# Tuning a helical minibinder against a Calx-beta domain-containing protein

The target was a Calx-beta domain-containing protein from Pedobacter.

Target sequence: MLVAVVMFTSCGKDKDGPDQSSSYPKEVSIEYRVTTTSGLAKINVSYTNETGGHTVLSDSTIPFTKKFKRTVNMGDGANIGVTSYTAGTVKVEILVDDKVVKSEVFSGNEIISGSVTFPFI

Starting binder sequence: MSEEEELLEEMLRNTKDFFDDFYANFKRDFKRKGLSPSLLEKFEKRLQKNYEEFARELKRRRRRRLLQ

The predicted pose of the binder on its target:
């Protein structure tokens, strides 16, 4: 199957975690990555940081990566949003405990914008 | 309200808070750069659509898997 997001939702294993209803609160390692296939040098990034608040970075260099540990409760989320005022294509990923849990590609002809979210449930 | 409904609402609220902050920061930067209001409107509509798709997916998964 070539649609990775669908594979996450349809393969059903998961998970892996199988039963995710136990073990909160728990400490996890969260990593955000932004890469490009269009040669874009900079991008604006917003993400949920290690305190559960939001960090906003203007004109961050691509490739972008940020990794930290956070104690999460059921219902918390990892979030990252990106914008750029030019045409191009970027890939944005969230990793939890060094595994990719969300990955999306965003393209645009006038601006690039998008966000990726992973809920802890 | 059940505990499961409270969890769903909190997850949606946390995600909405992130989207609202993300939009506000973009809008401020957008105005500083003097860009067209039509581009800002496109961005806002895209974010709203993404949030609605996330909310729909989360509600569907809760109904099928997490509640049973």
């Amino acid at each position: 199957m070539l649609v990775a997001v669908v594979m996450f939702t349809s393969c059903g294993k998961d998970k892996d975690g199988p039963d995710q209803s136990s073990s909160y609160p728990k400490e996890v390692s969260i990593e955000y990555r932004v890469t490009t296939t269009s040669g874009l040098a900079k991008i604006n990034v917003s993400y949920t940081n290690e305190t559960g608040g939001h960090t906003v970075l203007s004109d961050s260099t691509i490739p972008f990566t940020k990794k930290f540990k956070r104690t999460v409760n059921m219902g918390d989320g990892a979030n990252i949003g990106v914008t750029s005022y030019t045409a191009g294509t970027v890939k944005v990923e969230i990793l939890v405990d060094d595994k990719v849990v969300k990955s999306e590609v965003f393209s645009g002809n006038e601006i690039i914008s998008g966000s990726v979210t992973f809920p802890f449930i | 309200m059940s505990e499961e409904e409270e969890l769903l609402e909190e997850m949606l609220r946390n995600t909405k808070d992130f989207f609202d902050d993300f939009y506000a920061n973009f809008k401020r930067d957008f105005k500083r750069k003097g860009l067209s209001p039509s581009l800002l409107e496109k961005f806002e509509k895209r974010l709203q659509k993404n949030y609605e798709e996330f909310a729909r997916e989360l509600k569907r998964r809760r109904r099928r898997r997490l509640l049973q």

Every structure and outcome described here came from computational prediction, and no affinity was measured.

## Around the target's Y85 and H54

Trial 1 made the binder mutations D29N and K42Y, and predicted binding was unchanged. N29 still lay against the target's Y85 but lost the aspartate's hydrogen bond to it, while Y42 traded a salt bridge with target E110 for contact with target V5. A new hydrogen bond from the backbone of binder F26 to Y85 may have compensated. The starting design remained the parent, the best design so far and the basis for the next trial.

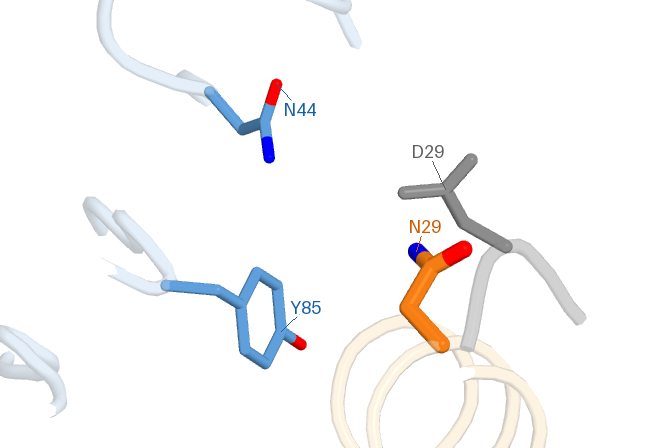
D29N beside target N44 and Y85, with the old side chain gray, the new one orange and target residues blue, as in all close-ups. Only one of the repeated predictions is pictured each time, with dashes for its possible hydrogen bonds; only those that persist from model to model count as bonds in the text.

Trial 2 combined F18I, F19V and L35Y, for a predicted loss. In the parent, F18 spread across target S46, Y47, H54, N79, I80 and G81, while F19 met target S115 and L35 met target Y85. The variant could not be placed reliably on the target. Smaller, branched side chains may have covered the strands less well than flat rings, although no mutation was tested alone.

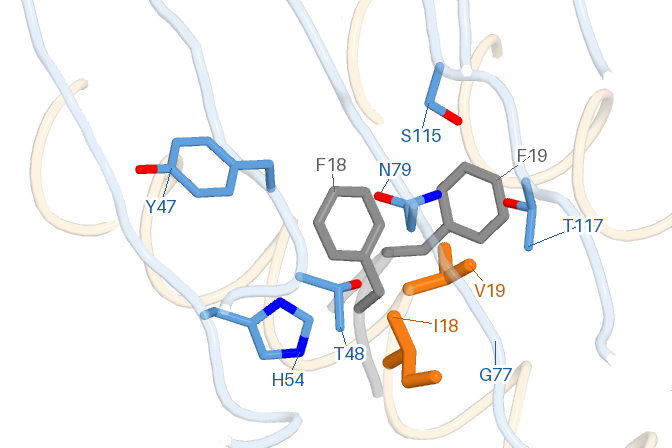
F18I and F19V, with target Y47, H54, N79, S115 and T117 among the residues drawn.

In trial 3, F18A and F43T reduced predicted binding. Each helix lost an aromatic ring, with F43 having rested on target T83 and S113. Again no dependable binding arrangement emerged, which suggested that at least one of these rings helped to seat the binder.

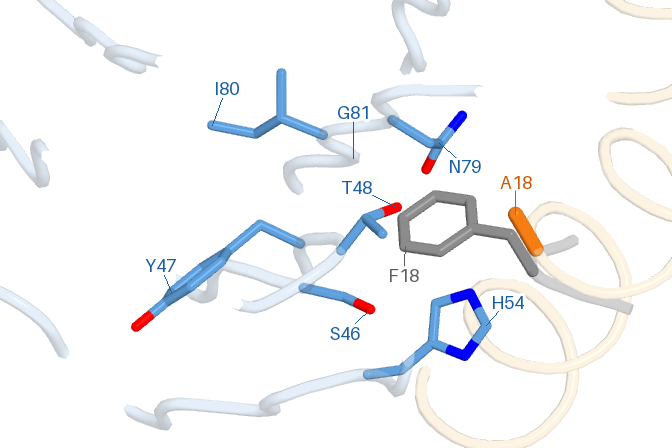
F18A against target S46, Y47, T48, H54, N79, I80 and G81.

Trial 4 introduced D21H, R46S and F54G with no clear predicted effect, so the parent stayed. H21 touched target H54 without the earlier hydrogen bond. S46 gave up a hydrogen bond to the backbone of target S113, and G54 lost the packing on target T117 and P119. Binder R65 gained contact with target M74, but the contacts did not readily explain why so much could be removed.

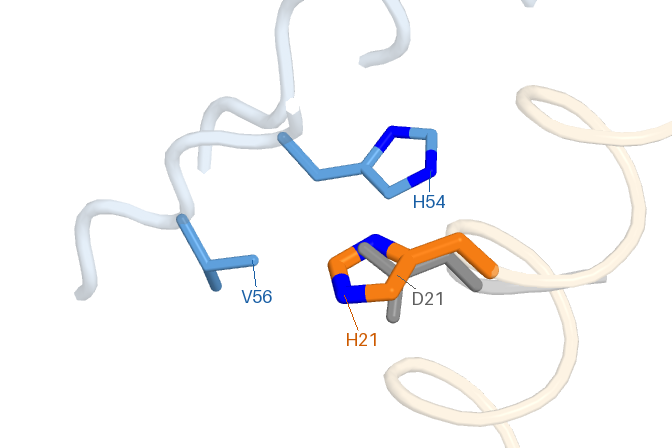
D21H next to target H54 and V56.

## The target's S115 strand and its neighbours

Trial 5 paired E10I with N50D and produced a large predicted gain, becoming the new parent. N50, on the binder's second helix, had only grazed target G114 and S115, whereas D50 hydrogen-bonded to both the backbone and the side chain of S115. A carboxylate is well suited to accepting bonds from a backbone amide and a serine hydroxyl. Binder F19 also reached target T117. Because I10 merely brushed target G75, D50 seemed the likelier contributor, but the mutations were not separated.

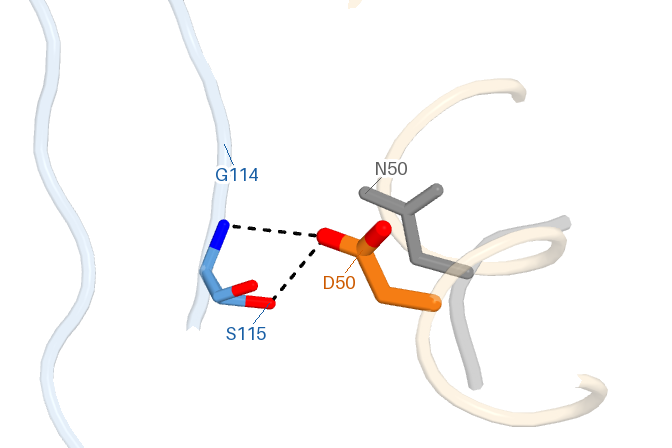
N50D alongside target G114 and S115.

F18I and R46S, in trial 6, were expected to hurt greatly. In the new parent, R46 formed a salt bridge with target E104 and leaned on target F106, but the variant's placement was too uncertain to assign contacts. R46S had been tolerated in trial 4, whereas every replacement of F18 had accompanied a predicted loss, so suspicion fell mainly on the missing ring.

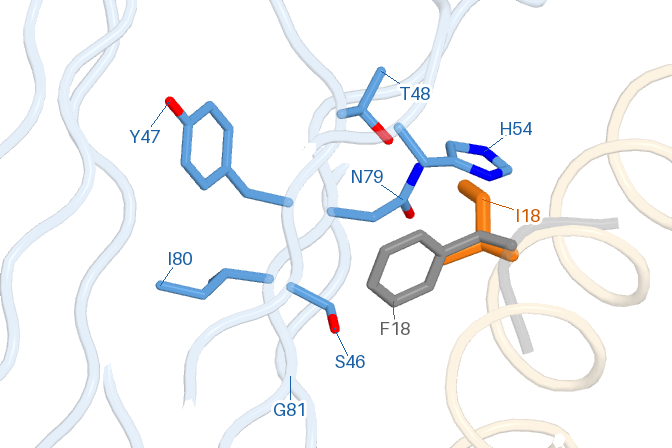
F18I near target S46, Y47, H54 and N79, with the variant laid onto the parent's pose.

Trial 7 tested R46Q alone, and predicted binding improved. Glutamine gave up the salt bridge with target E104, kept contact with target F106 and added target G114. Nearby, binder D50 settled against target S115 and binder K42 against target I111. A shorter, neutral side chain apparently fitted here better than arginine, even at the cost of a charge pair. Q46 was carried forward.

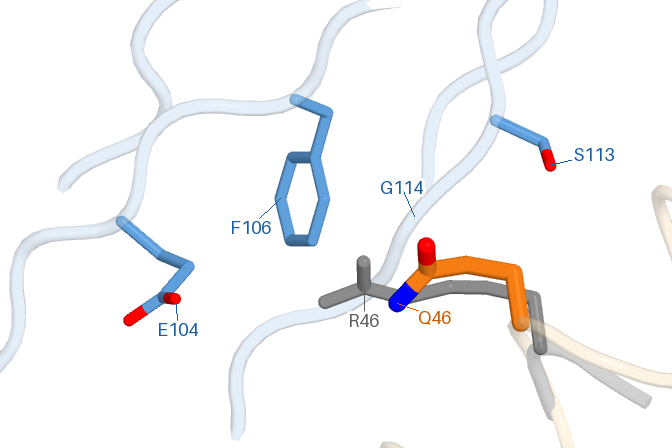
R46Q among target E104, F106, S113 and G114.

## Across the target's face, from Y85 to G75

Trial 8 brought together F26M, L35I and K42R, and the predicted loss was large. F26 had packed against target T83, Y85 and I111, but methionine only skimmed T83 and Y85. I35 preserved the binder loop's contact with Y85, and R42 made a salt bridge with target E110. Poorer packing at position 26 was a plausible cause, though it was not isolated, and the added salt bridge did not rescue the combination.

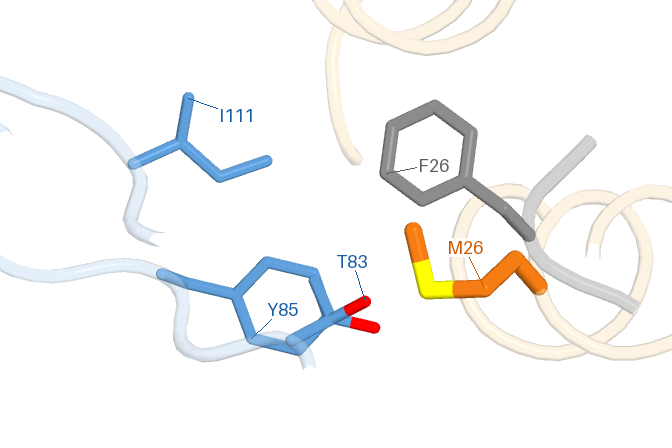
F26M facing target T83, Y85 and I111.

With F22N and S38K in trial 9, predicted binding fell. F22 had covered target S46, G81, V82, T83 and S115, and asparagine replaced that broad contact with a hydrogen bond to S46. Binder D50 also lost its bond to the S115 side chain. Position 38 hardly touched target E110 before or after, which pointed toward F22N. A glycine such as G81 leaves room on a strand's surface that a ring can probably fill better than a small amide.

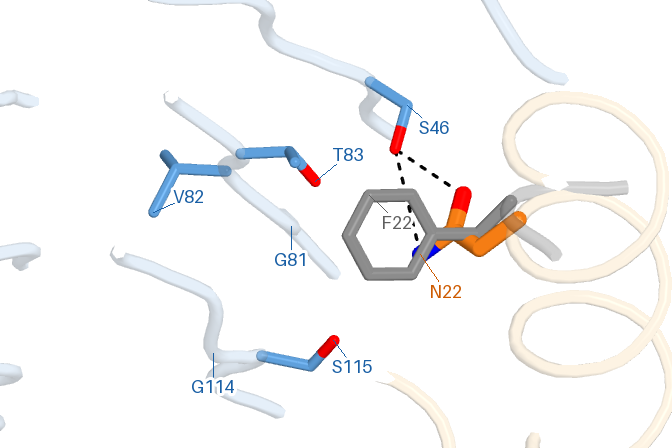
F22N over target S46, G81, V82, T83, G114 and S115.

Trial 10 made the single mutation M11L, which sharply reduced predicted binding. M11 had contacted target G75 and I121, while leucine contacted G75 and P119. The binder shifted, and its T15, K42 and Q46 lost contact with target T117, I111 and F106, respectively. Leucine is branched and less flexible than methionine, so a local mismatch in shape may have spread across the interface.

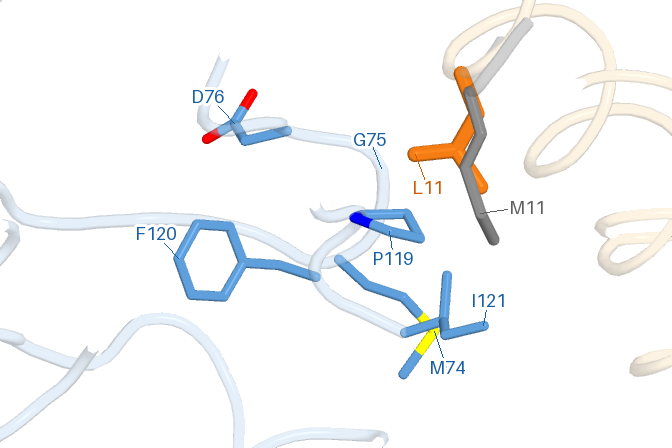
M11L between target M74 to D76 and P119 to I121.

Trial 11, D17N with D29E, gave a large predicted loss. Position 17 remained at the fringe of target H54, and E29 rested against target Y85 without the aspartate's hydrogen bond. That bond had also disappeared in trial 1 with no penalty, so its loss was an incomplete explanation. Glutamate's extra length or the charge removed at position 17 might have mattered, but the contacts did not settle it.

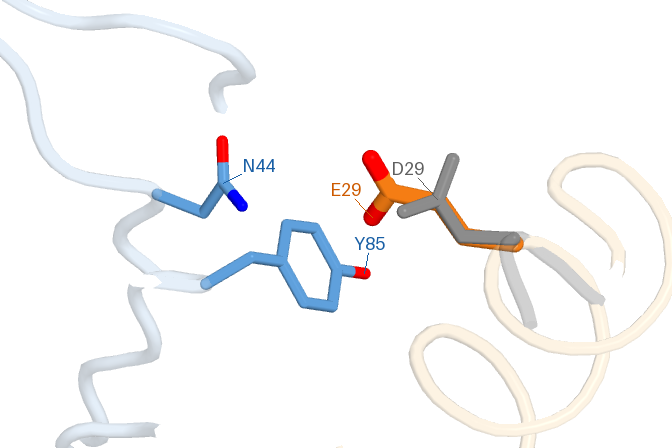
D29E near target N44 and Y85.

## The target's E110 loop and the edges of the site

In trial 12, N14K and L39V were expected to help, and both entered the parent. K14 exchanged a hydrogen bond to the backbone of target G75 for a salt bridge with target D76. V39 kept leucine's contacts with target E110 and I111, while binder S38 gained a hydrogen bond to E110 and binder F43 reached I111. Either the new charge pair or a closer fit at this loop could have been responsible.

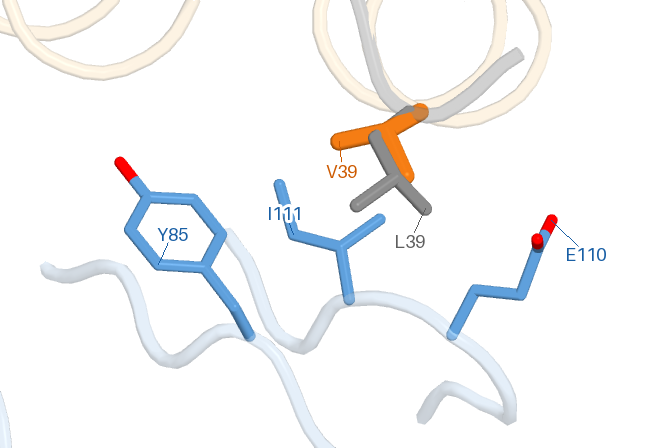
L39V beside target Y85, E110 and I111.

Trial 13 applied K14N, N25V and L66Y, leaving predicted binding about the same and the parent in place. N14 returned to the backbone of target G75. V25 kept contact with target V56 but lost a hydrogen bond to target S46, and position 66 made no lasting contact either way. Unless the other mutations compensated, the salt bridge with target D76 was dispensable, a reason not to credit it alone for trial 12.

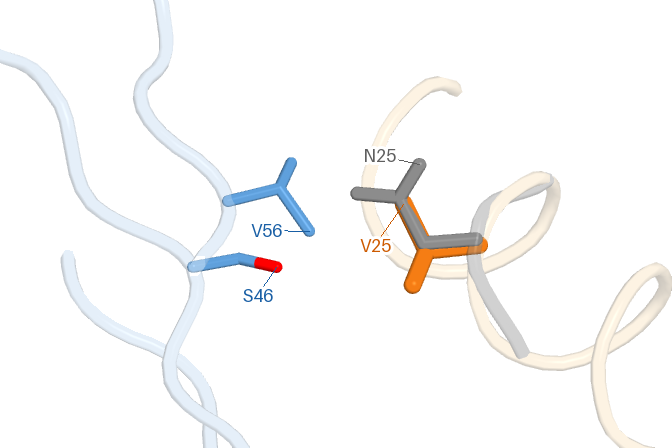
N25V next to target S46 and V56.

F18Q, S38N and V39I made up trial 14 and brought a steep predicted loss. No trustworthy model of the complex resulted. The parent's contacts from S38 and V39 to the target's E110 loop may have suffered, but the more consistent clue was binder F18. Variants with isoleucine, alanine or glutamine there had all lacked a reliable placement, though always alongside other mutations.

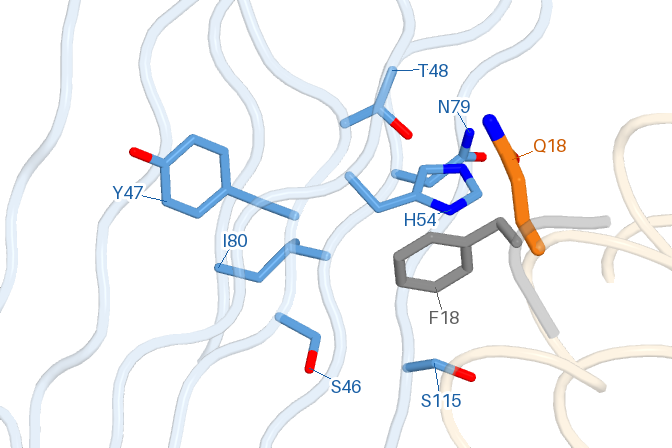
F18Q near target S46, Y47, H54, N79 and I80, with the variant superimposed on the parent's pose.

Trial 15 combined F26L with V39Y, and predicted binding was greatly reduced. L26 touched target T83 in place of Y85 and I111. Y39 kept the contacts with target E110 and I111 and added a hydrogen bond to E110, yet the binder moved, separating its L7, M11 and T15 from target M74, I121 and T117. Removing one ring, adding another nearby, or both may have unsettled the first helix.

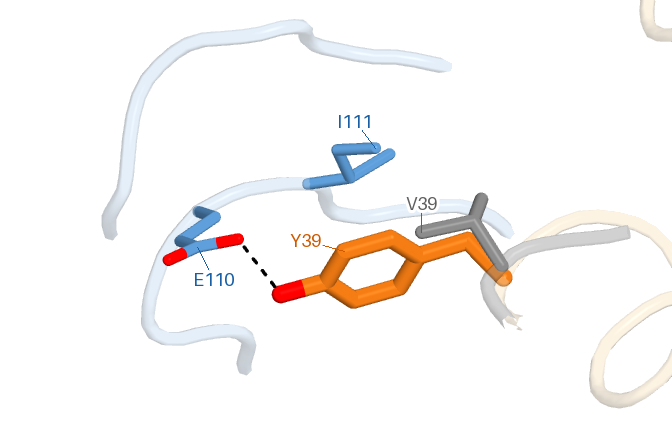
V39Y at target E110 and I111, with the parent binder laid onto the new pose.

Trial 16 introduced V39M, E57D and R62L for a predicted gain, and all were kept. M39 still lay against target E110 and I111, and D57 preserved the salt bridge with target K102. The clearest difference was at position 62, where arginine had made no stable contact and leucine packed against target I121. Binder L58 also reached I121, and binder M11 reached target P119. Fuller coverage of this nonpolar patch may explain the gain, though the mutations were only tested together.

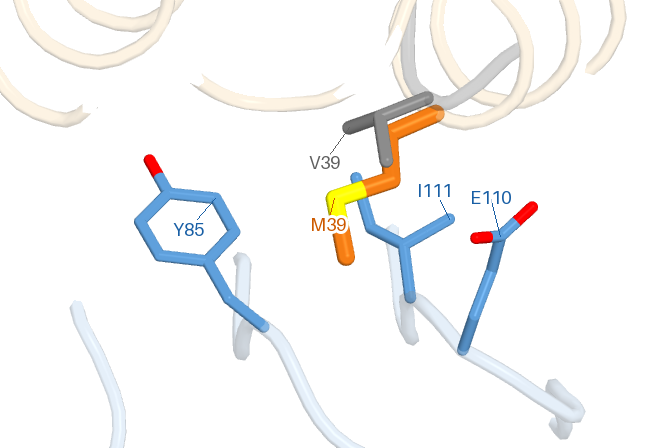
V39M near target Y85, E110 and I111.

In trial 17, R60E made no appreciable difference to predicted binding and was not retained. Neither side chain engaged the target consistently, which probably explained why even a charge reversal was tolerated.

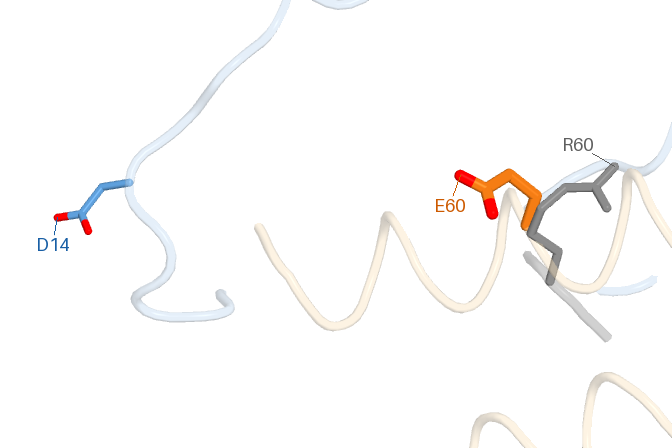
R60E shown with target D14.

## The whole interface

The best design came from trial 16. It carried E10I, N14K, L39M, R46Q, N50D, E57D and R62L, with a confidently modelled interface and predicted binding far better than at the start.

Final binder sequence: MSEEEELLEIMLRKTKDFFDDFYANFKRDFKRKGLSPSMLEKFEKQLQKDYEEFARDLKRRLRRRLLQ

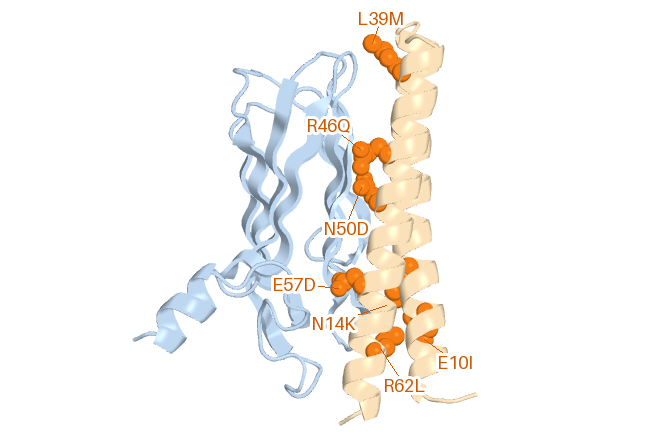
The final complex, with the target pale blue, the binder pale orange and side chains that differ from the start as orange spheres.

The predictions favored a row of phenylalanines at binder positions 18, 22 and 26, laid across the target's strands from H54 to Y85, with binder F43 alongside. The evidence was strongest for F18, although all of it came from combined mutations. On the second helix, they favored glutamine over arginine at position 46, near target F106, and probably aspartate at position 50 to accept hydrogen bonds from target S115.

Around target P119 and I121, the favored design offered nonpolar side chains: methionine at binder position 11 and leucines at 58 and 62. At the other end, it placed methionine at position 39 against target E110 and I111, and kept aspartate at 29 beside target Y85. Binder positions 14, 21, 25, 54 and 60 appeared more forgiving.

The predictions argued against replacing the central rings with smaller or polar residues, against leucine at position 11, and against pairing D17N with D29E. An added salt bridge or hydrogen bond was a poor guide by itself, and was not expected to help when it came with the loss of central aromatic packing.